A lysine on a helix, flanked by aromatic side chains, marks the site considered here on acyl-CoA binding protein 3, isoform A, from Cyclorrhapha. The binder is an antibody Fv, with its heavy chain (HC) and light chain (LC) each numbered sequentially. Every structure is computed, and every statement about binding derives from those models rather than from measurement.

Target sequence: MVSFEEATELANKFTKKPTDAEFLEFYGLFKQATVGDVNIEKPGALALKDKAKYEAWSSNKGLSKEAAKEAYVKVYEKYAPKYA

Starting Fv: VH: QVQLVQSGAEVKKPGASVKVSCKASGYTFTDYLIHWVRQAPGQGLEWMGRILPKDGDTKYAPRLQDRVTMTRDTSTSTVYMELSSLRSEDTAVYYCARSMDVNDNGFYWGQGTTVTVSS VL: DVVMTQSPLSLPVTLGQPASISCKSSQSLVDFDGDTILNWFQQRPGQSPRRLIYEGSNRDSGVPDRFSGSGSGTDFTLKISRVEAEDVGVYYCMQLLHEPFTFGQGTRLEIK

That lysine, Lys53, faces CDR-L1, while CDR-H3 lies against target Asp20, Phe23 and Leu24. Below, antibody residues carry HC or LC, and unprefixed residues belong to the target. Each candidate is built from and compared with the parent sequence, the best design so far.

## Candidate 1

HC D31G, LC D31K and LC H98Q are combined. HC Asp31 hydrogen-bonds to Thr19, LC Asp31 forms a salt bridge with Lys53 near Asp50, and LC His98 grazes the Ala45–Ala47 loop. The substitutions compromise predicted affinity for the target. No reliable complex emerges; placing a positive charge beside Lys53 may contribute.

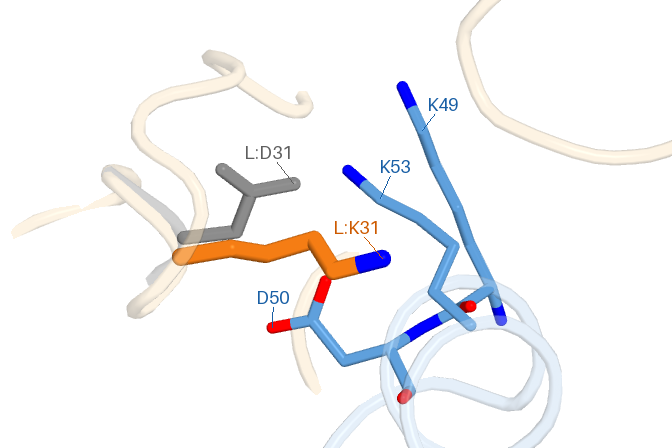
LC D31K is overlaid on the parent pose, with the old side chain gray, the new one orange, and target Lys49, Asp50 and Lys53 blue. Here and below, any dashes link polar atoms that lie close in one sampled model; the discussion ignores those that don't recur across predictions.

## Candidate 2

HC R50F and D101G replace residues that brush Leu48 and Lys49, respectively, while HC N103L replaces one that hydrogen-bonds to the Pro18 backbone and touches Phe23. The variant is predicted to bind more strongly and becomes the parent sequence. HC Leu103 packs against Pro18 and Phe23, keeping its backbone hydrogen bond to Asp20. Leucine plausibly suits this nonpolar patch, although no single substitution can be credited.

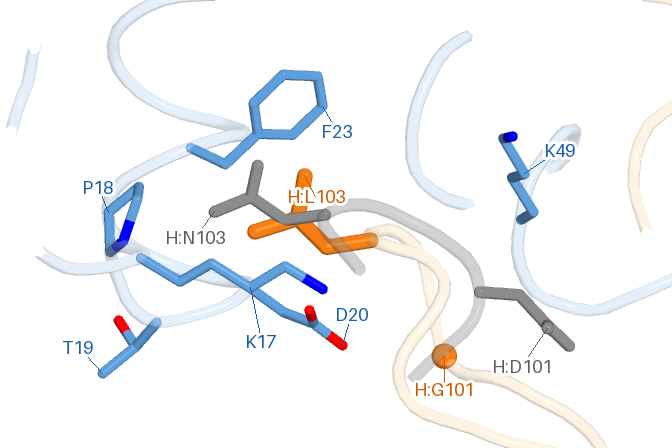
HC N103L and D101G appear with target Pro18, Asp20, Phe23 and Lys49.

## Candidate 3

HC L103M, at the Phe23 patch, accompanies LC F32K and E99H. LC Phe32 nestles among Ile40, Asp50, Lys53 and Trp57, and LC Glu99 hydrogen-bonds to the Leu46 backbone. The prediction is a large regression from the parent sequence, without a dependable pose. Exchanging a ring for a charge near Lys53 is one possible cause.

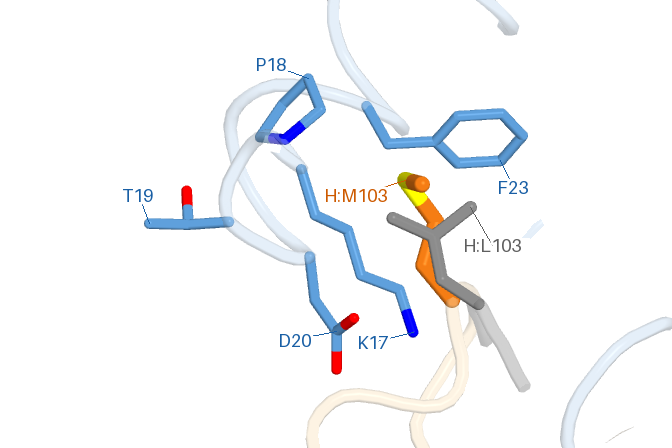
HC L103M is shown beside target Pro18, Asp20 and Phe23.

## Candidate 4

HC Y32F alters a marginal contact with Leu48, and HC L103V shortens the side chain on Pro18 and Phe23. LC D33E lengthens an aspartate that hydrogen-bonds to Tyr27 and pairs with Lys31 and Lys53. Together they lower computed affinity. LC Glu33 keeps Tyr27 and Lys31, but both it and LC Asp31 lose their salt bridges to Lys53, while HC Val103 trades Pro18 for Lys17. Either disturbance could matter.

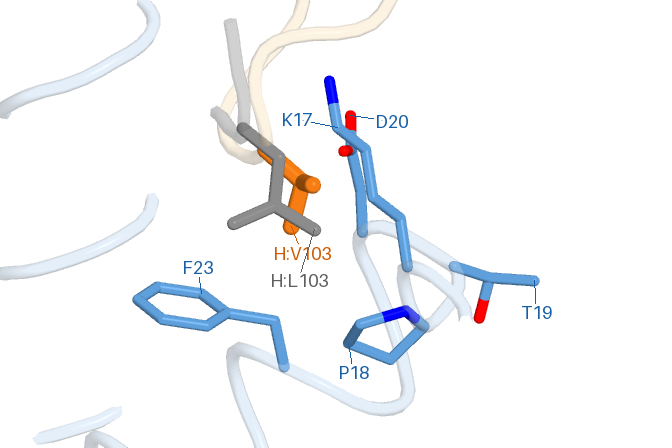
HC L103V is shown with target Lys17, Pro18 and Phe23.

## Candidate 5

LC D33I alone removes the carboxylate that engages Tyr27, Lys31 and Lys53. The variant is expected to bind far less strongly than the parent sequence and cannot be placed with confidence. Isoleucine offers neither charge nor side-chain hydrogen bonds, which this polar cluster apparently requires.

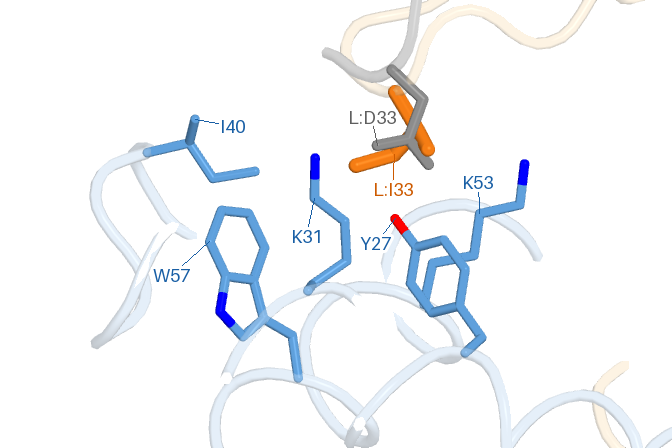
LC D33I appears among target Tyr27, Lys31 and Lys53.

## Candidate 6

LC F32V replaces the ring lying against Ile40, Asp50, Lys53 and Trp57. The modelled result is a steep decline, with no trustworthy complex. Valine is probably too small to span this surface, so hydrophobicity alone seems insufficient.

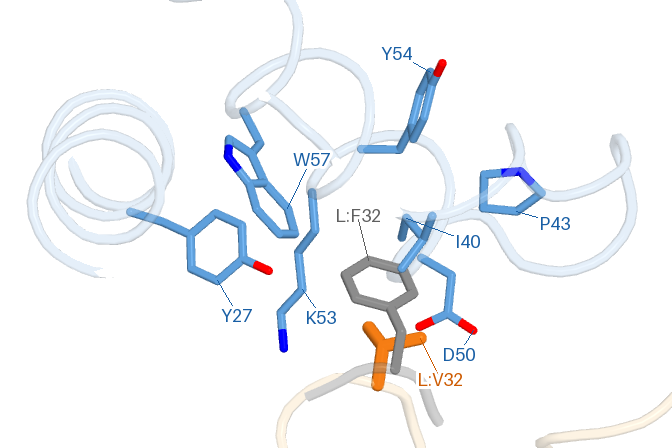
LC F32V is drawn with target Ile40, Asp50, Lys53 and Trp57.

## Candidate 7

HC L33M changes a residue resting on Leu48, LC D33Y the partner of Lys31 and Lys53, and LC E99V the link to the Leu46 backbone. The set severely weakens predicted affinity. Its pose is unresolved, but the loss of LC Asp33 could suffice, judging from candidate 5.

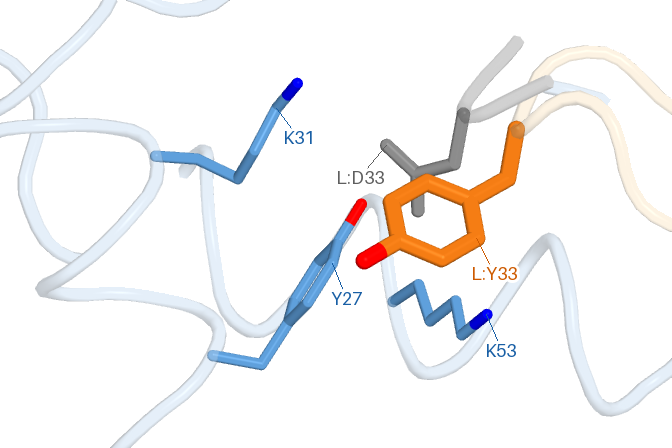
LC D33Y is shown near target Tyr27, Lys31 and Lys53.

## Candidate 8

HC G101A adds a methyl group near Asp20 and Lys49, LC F32W enlarges the ring against Ile40 and Trp57, and LC E99F replaces the glutamate on Ala45 and Leu46. Computed binding is much weaker than for the parent sequence. Without a credible pose, contacts cannot show which substitution is responsible.

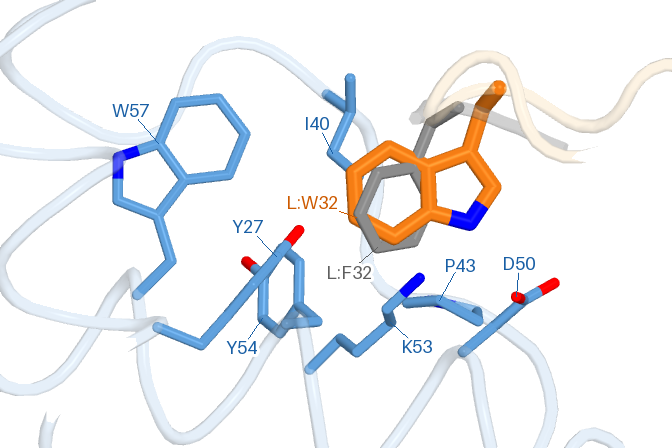
LC F32W appears beside target Ile40, Asp50, Lys53 and Trp57.

## Candidate 9

HC F50R restores arginine where phenylalanine skims Leu46, LC F32D replaces the ring beside Asp50, and LC H98Q alters a residue with no persistent contact. The prediction is a major step backward, and the binding geometry is uncertain. Aspartate at LC 32 would sacrifice aromatic packing and might repel Asp50.

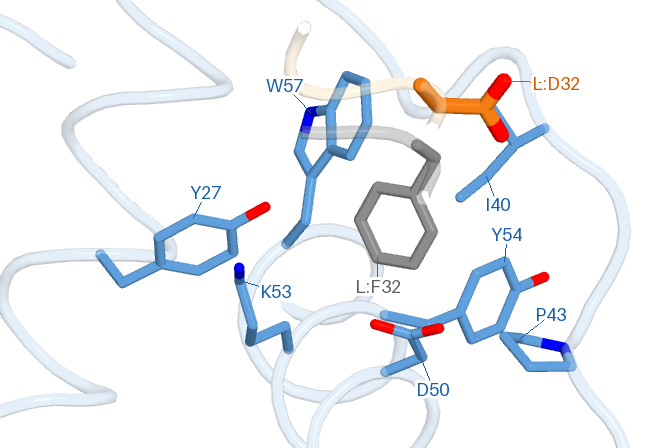
LC F32D is drawn with target Ile40, Asp50 and Lys53.

## Candidate 10

HC D104E extends a residue whose backbone hydrogen-bonds to Lys17, and LC F32W enlarges the ring among Ile40, Asp50, Lys53 and Trp57. The pair boosts predicted affinity, and both are carried forward. LC Trp32 preserves the packing and adds a hydrogen bond to Asp50, which a phenyl ring cannot donate; HC Glu104 keeps the backbone contact. The loss in candidate 8 therefore probably involves the substitutions accompanying tryptophan there.

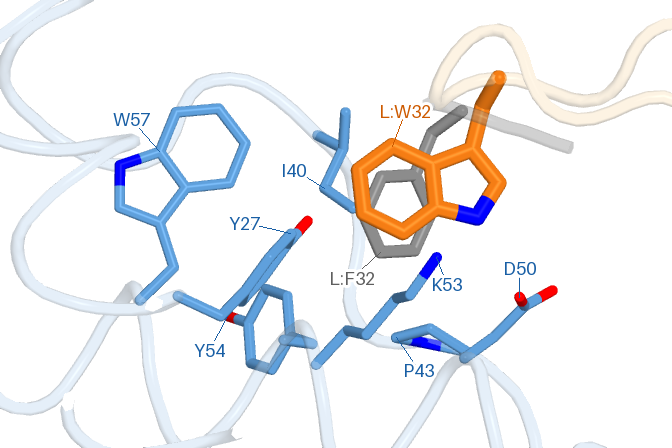
LC F32W is shown among target Ile40, Asp50, Lys53 and Trp57.

## Candidate 11

HC G101D returns aspartate to a position just touching Lys49, while LC D33S removes the charge facing Lys31 and Lys53. The variant is predicted to bind far more weakly than the parent sequence, with no settled pose. Serine cannot form salt bridges, a likely explanation, though the HC substitution may contribute.

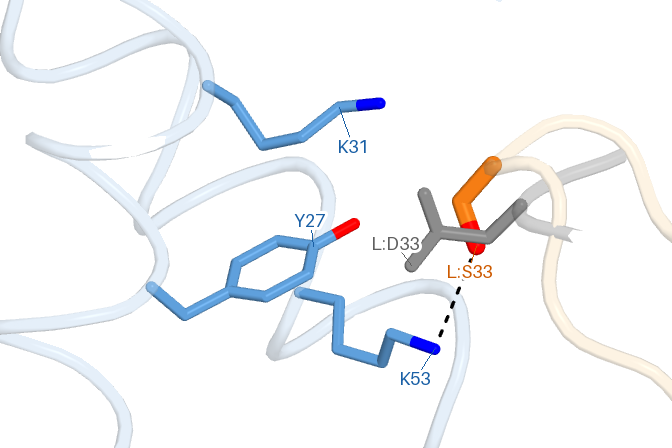
LC D33S appears with target Tyr27, Lys31 and Lys53.

## Candidate 12

LC W32F alone reverts the tryptophan that hydrogen-bonds to Asp50 and reaches Trp57. The computed outcome is a large regression. LC Phe32 retains packing with Ile40, Asp50 and Lys53 but loses the hydrogen bond and Trp57, and CDR-H2 contacts with Leu46 disappear. This comparison points to tryptophan as the source of the gain in candidate 10.

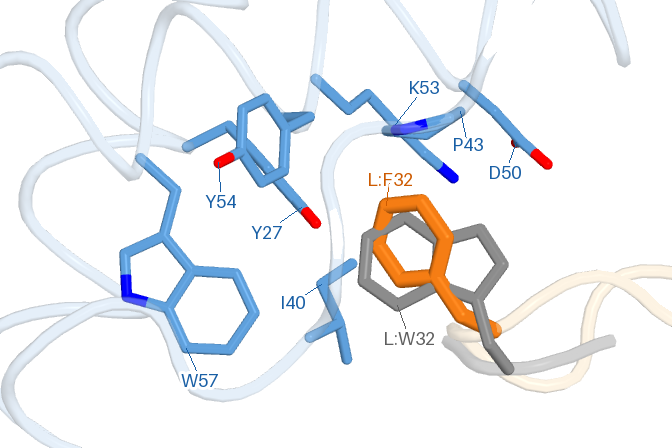
LC W32F is drawn beside target Ile40, Asp50, Lys53 and Trp57.

## Candidate 13

LC F101G removes a CDR-L3 side chain that makes no lasting contact with the target. The substitution raises modelled affinity and enters the parent sequence. The glycine itself only grazes Leu46, but the pose shifts: Leu46 leaves HC Leu52 and Asp57 for HC Leu33 and Trp47, and HC Phe50 meets Ala45. Removing bulk may let this target loop settle against a more hydrophobic surface.

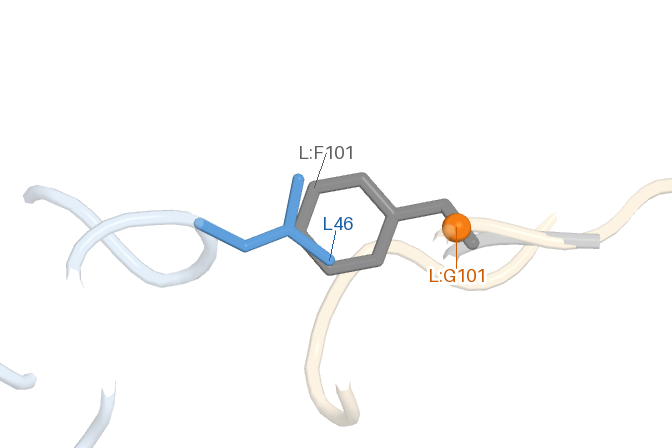
LC F101G is shown near target Leu46, with the earlier binder overlaid on the new pose.

## Candidate 14

LC E99F replaces a glutamate that now hydrogen-bonds to the backbone of Ala45 and Leu46. The variant is expected to bind less strongly than the parent sequence. LC Phe99 makes only glancing contact with Leu46, suggesting that hydrogen bonds to this loop are worth more here than added nonpolar surface.

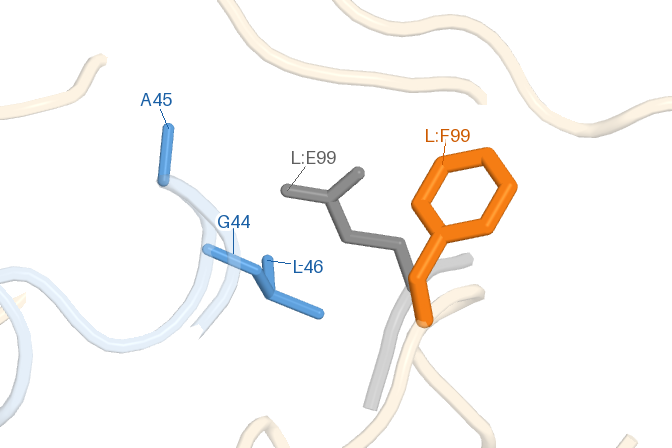
LC E99F appears beside target Gly44, Ala45 and Leu46.

## Candidate 15

HC D57T changes a CDR-H2 residue that no longer contacts the target consistently. The prediction is essentially no change, and the parent sequence is retained. HC Thr57 scarcely reaches Ala45, consistent with a peripheral position.

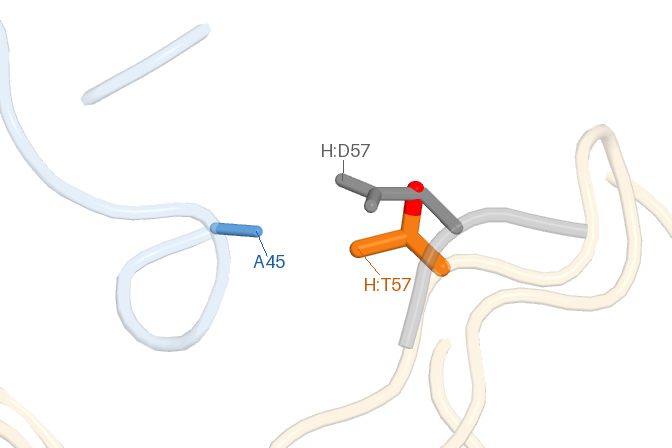
HC D57T is drawn with target Ala45.

## Candidate 16

HC V102I enlarges a residue seated on Asp20, Phe23 and Leu24, LC D31H removes a salt-bridge partner of Lys53, and LC H98V alters a faint contact with Leu46. The combination sharply reduces predicted affinity and yields no convincing pose. Crowding at HC 102 or the lost charge could be responsible.

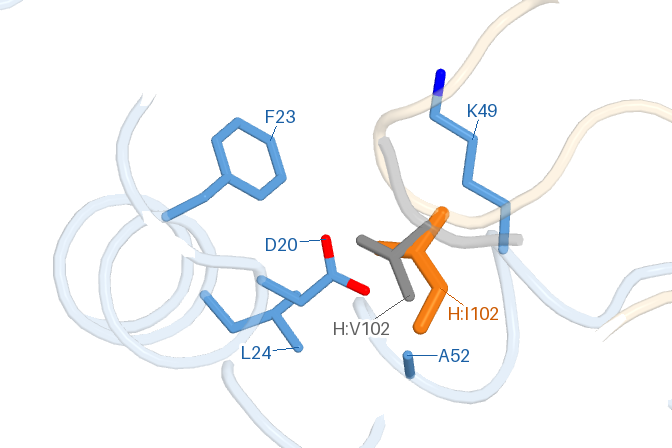
HC V102I is shown against target Asp20, Phe23 and Leu24.

## Candidate 17

HC V102W and L103N change the residues covering Phe23, and LC W32M replaces a ring that now hydrogen-bonds to Tyr27 and contacts Ile40, Pro43, Asp50, Lys53 and Tyr54. Modelled binding is far weaker than for the parent sequence. HC Trp102 and LC Met32 both pack broadly, but the latter lacks the Tyr27 hydrogen bond, HC Asn103 leaves Pro18 and Phe23, and LC Asp31 and Asp35 lose their salt bridges to Lys53. Broad packing apparently cannot repay these losses.

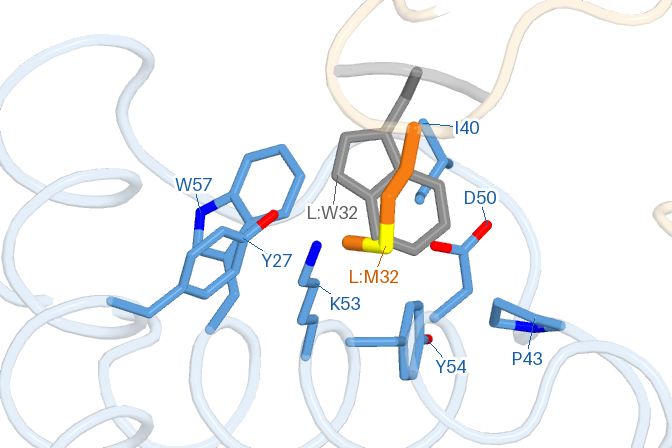
LC W32M appears among target Tyr27, Ile40, Lys53, Tyr54 and Trp57.

## Candidate 18

LC W32Y exchanges the indole bonded to Tyr27 for a phenol. The computed result is about level with the parent sequence, which is kept. LC Tyr32 lies against Ile40, Asp50, Lys53 and Trp57 and hydrogen-bonds to the backbone of Asp50 and Tyr54. Either ring seems to serve because it combines a broad face with a polar group.

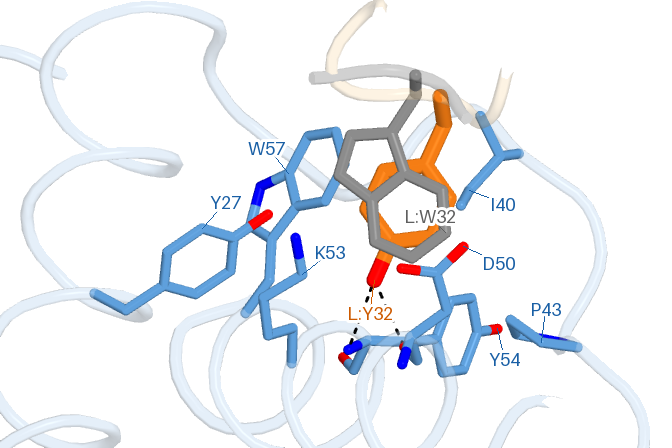
LC W32Y is drawn with target Tyr27, Asp50, Tyr54 and Trp57.

## The resulting design

Candidate 13 is the best overall and is predicted to bind far better than the starting Fv. It carries HC R50F, D101G, N103L and D104E with LC F32W and F101G.

Final Fv: VH: QVQLVQSGAEVKKPGASVKVSCKASGYTFTDYLIHWVRQAPGQGLEWMGFILPKDGDTKYAPRLQDRVTMTRDTSTSTVYMELSSLRSEDTAVYYCARSMGVLENGFYWGQGTTVTVSS VL: DVVMTQSPLSLPVTLGQPASISCKSSQSLVDWDGDTILNWFQQRPGQSPRRLIYEGSNRDSGVPDRFSGSGSGTDFTLKISRVEAEDVGVYYCMQLLHEPGTFGQGTRLEIK

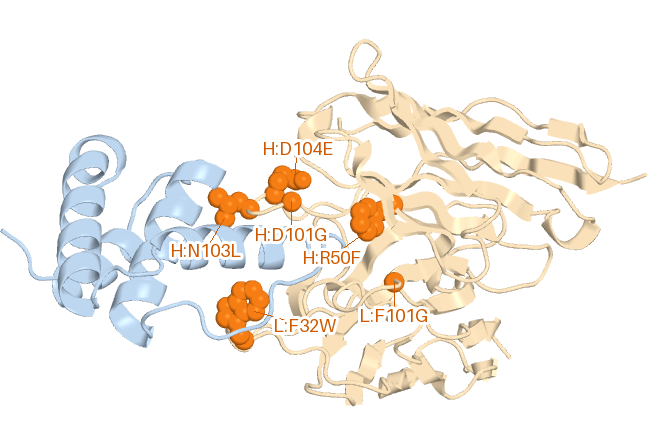
The final complex shows the target in pale blue and the binder in pale orange, with side chains that differ from the start as orange spheres.

The predictions favor a CDR-L1 that sets a hydrogen-bonding aromatic residue among acidic ones. LC 32 is best as tryptophan or tyrosine; phenylalanine is poorer, and every candidate with a nonaromatic residue there fares badly. LC 33 favors aspartate for Tyr27, Lys31 and Lys53, supported by LC Asp31 and Asp35. Neutral replacements at LC 33 are best avoided, and even glutamate appears only in a weaker combination.

At the Ala45–Leu46 loop, the models favor glutamate at LC 99 for backbone hydrogen bonds, glycine over phenylalanine at LC 101, and a hydrophobic surface from HC Leu33, Trp47 and Phe50. Around Phe23 they favor the moderately sized aliphatic pair HC Val102 and Leu103, a less certain preference because those positions change only alongside others.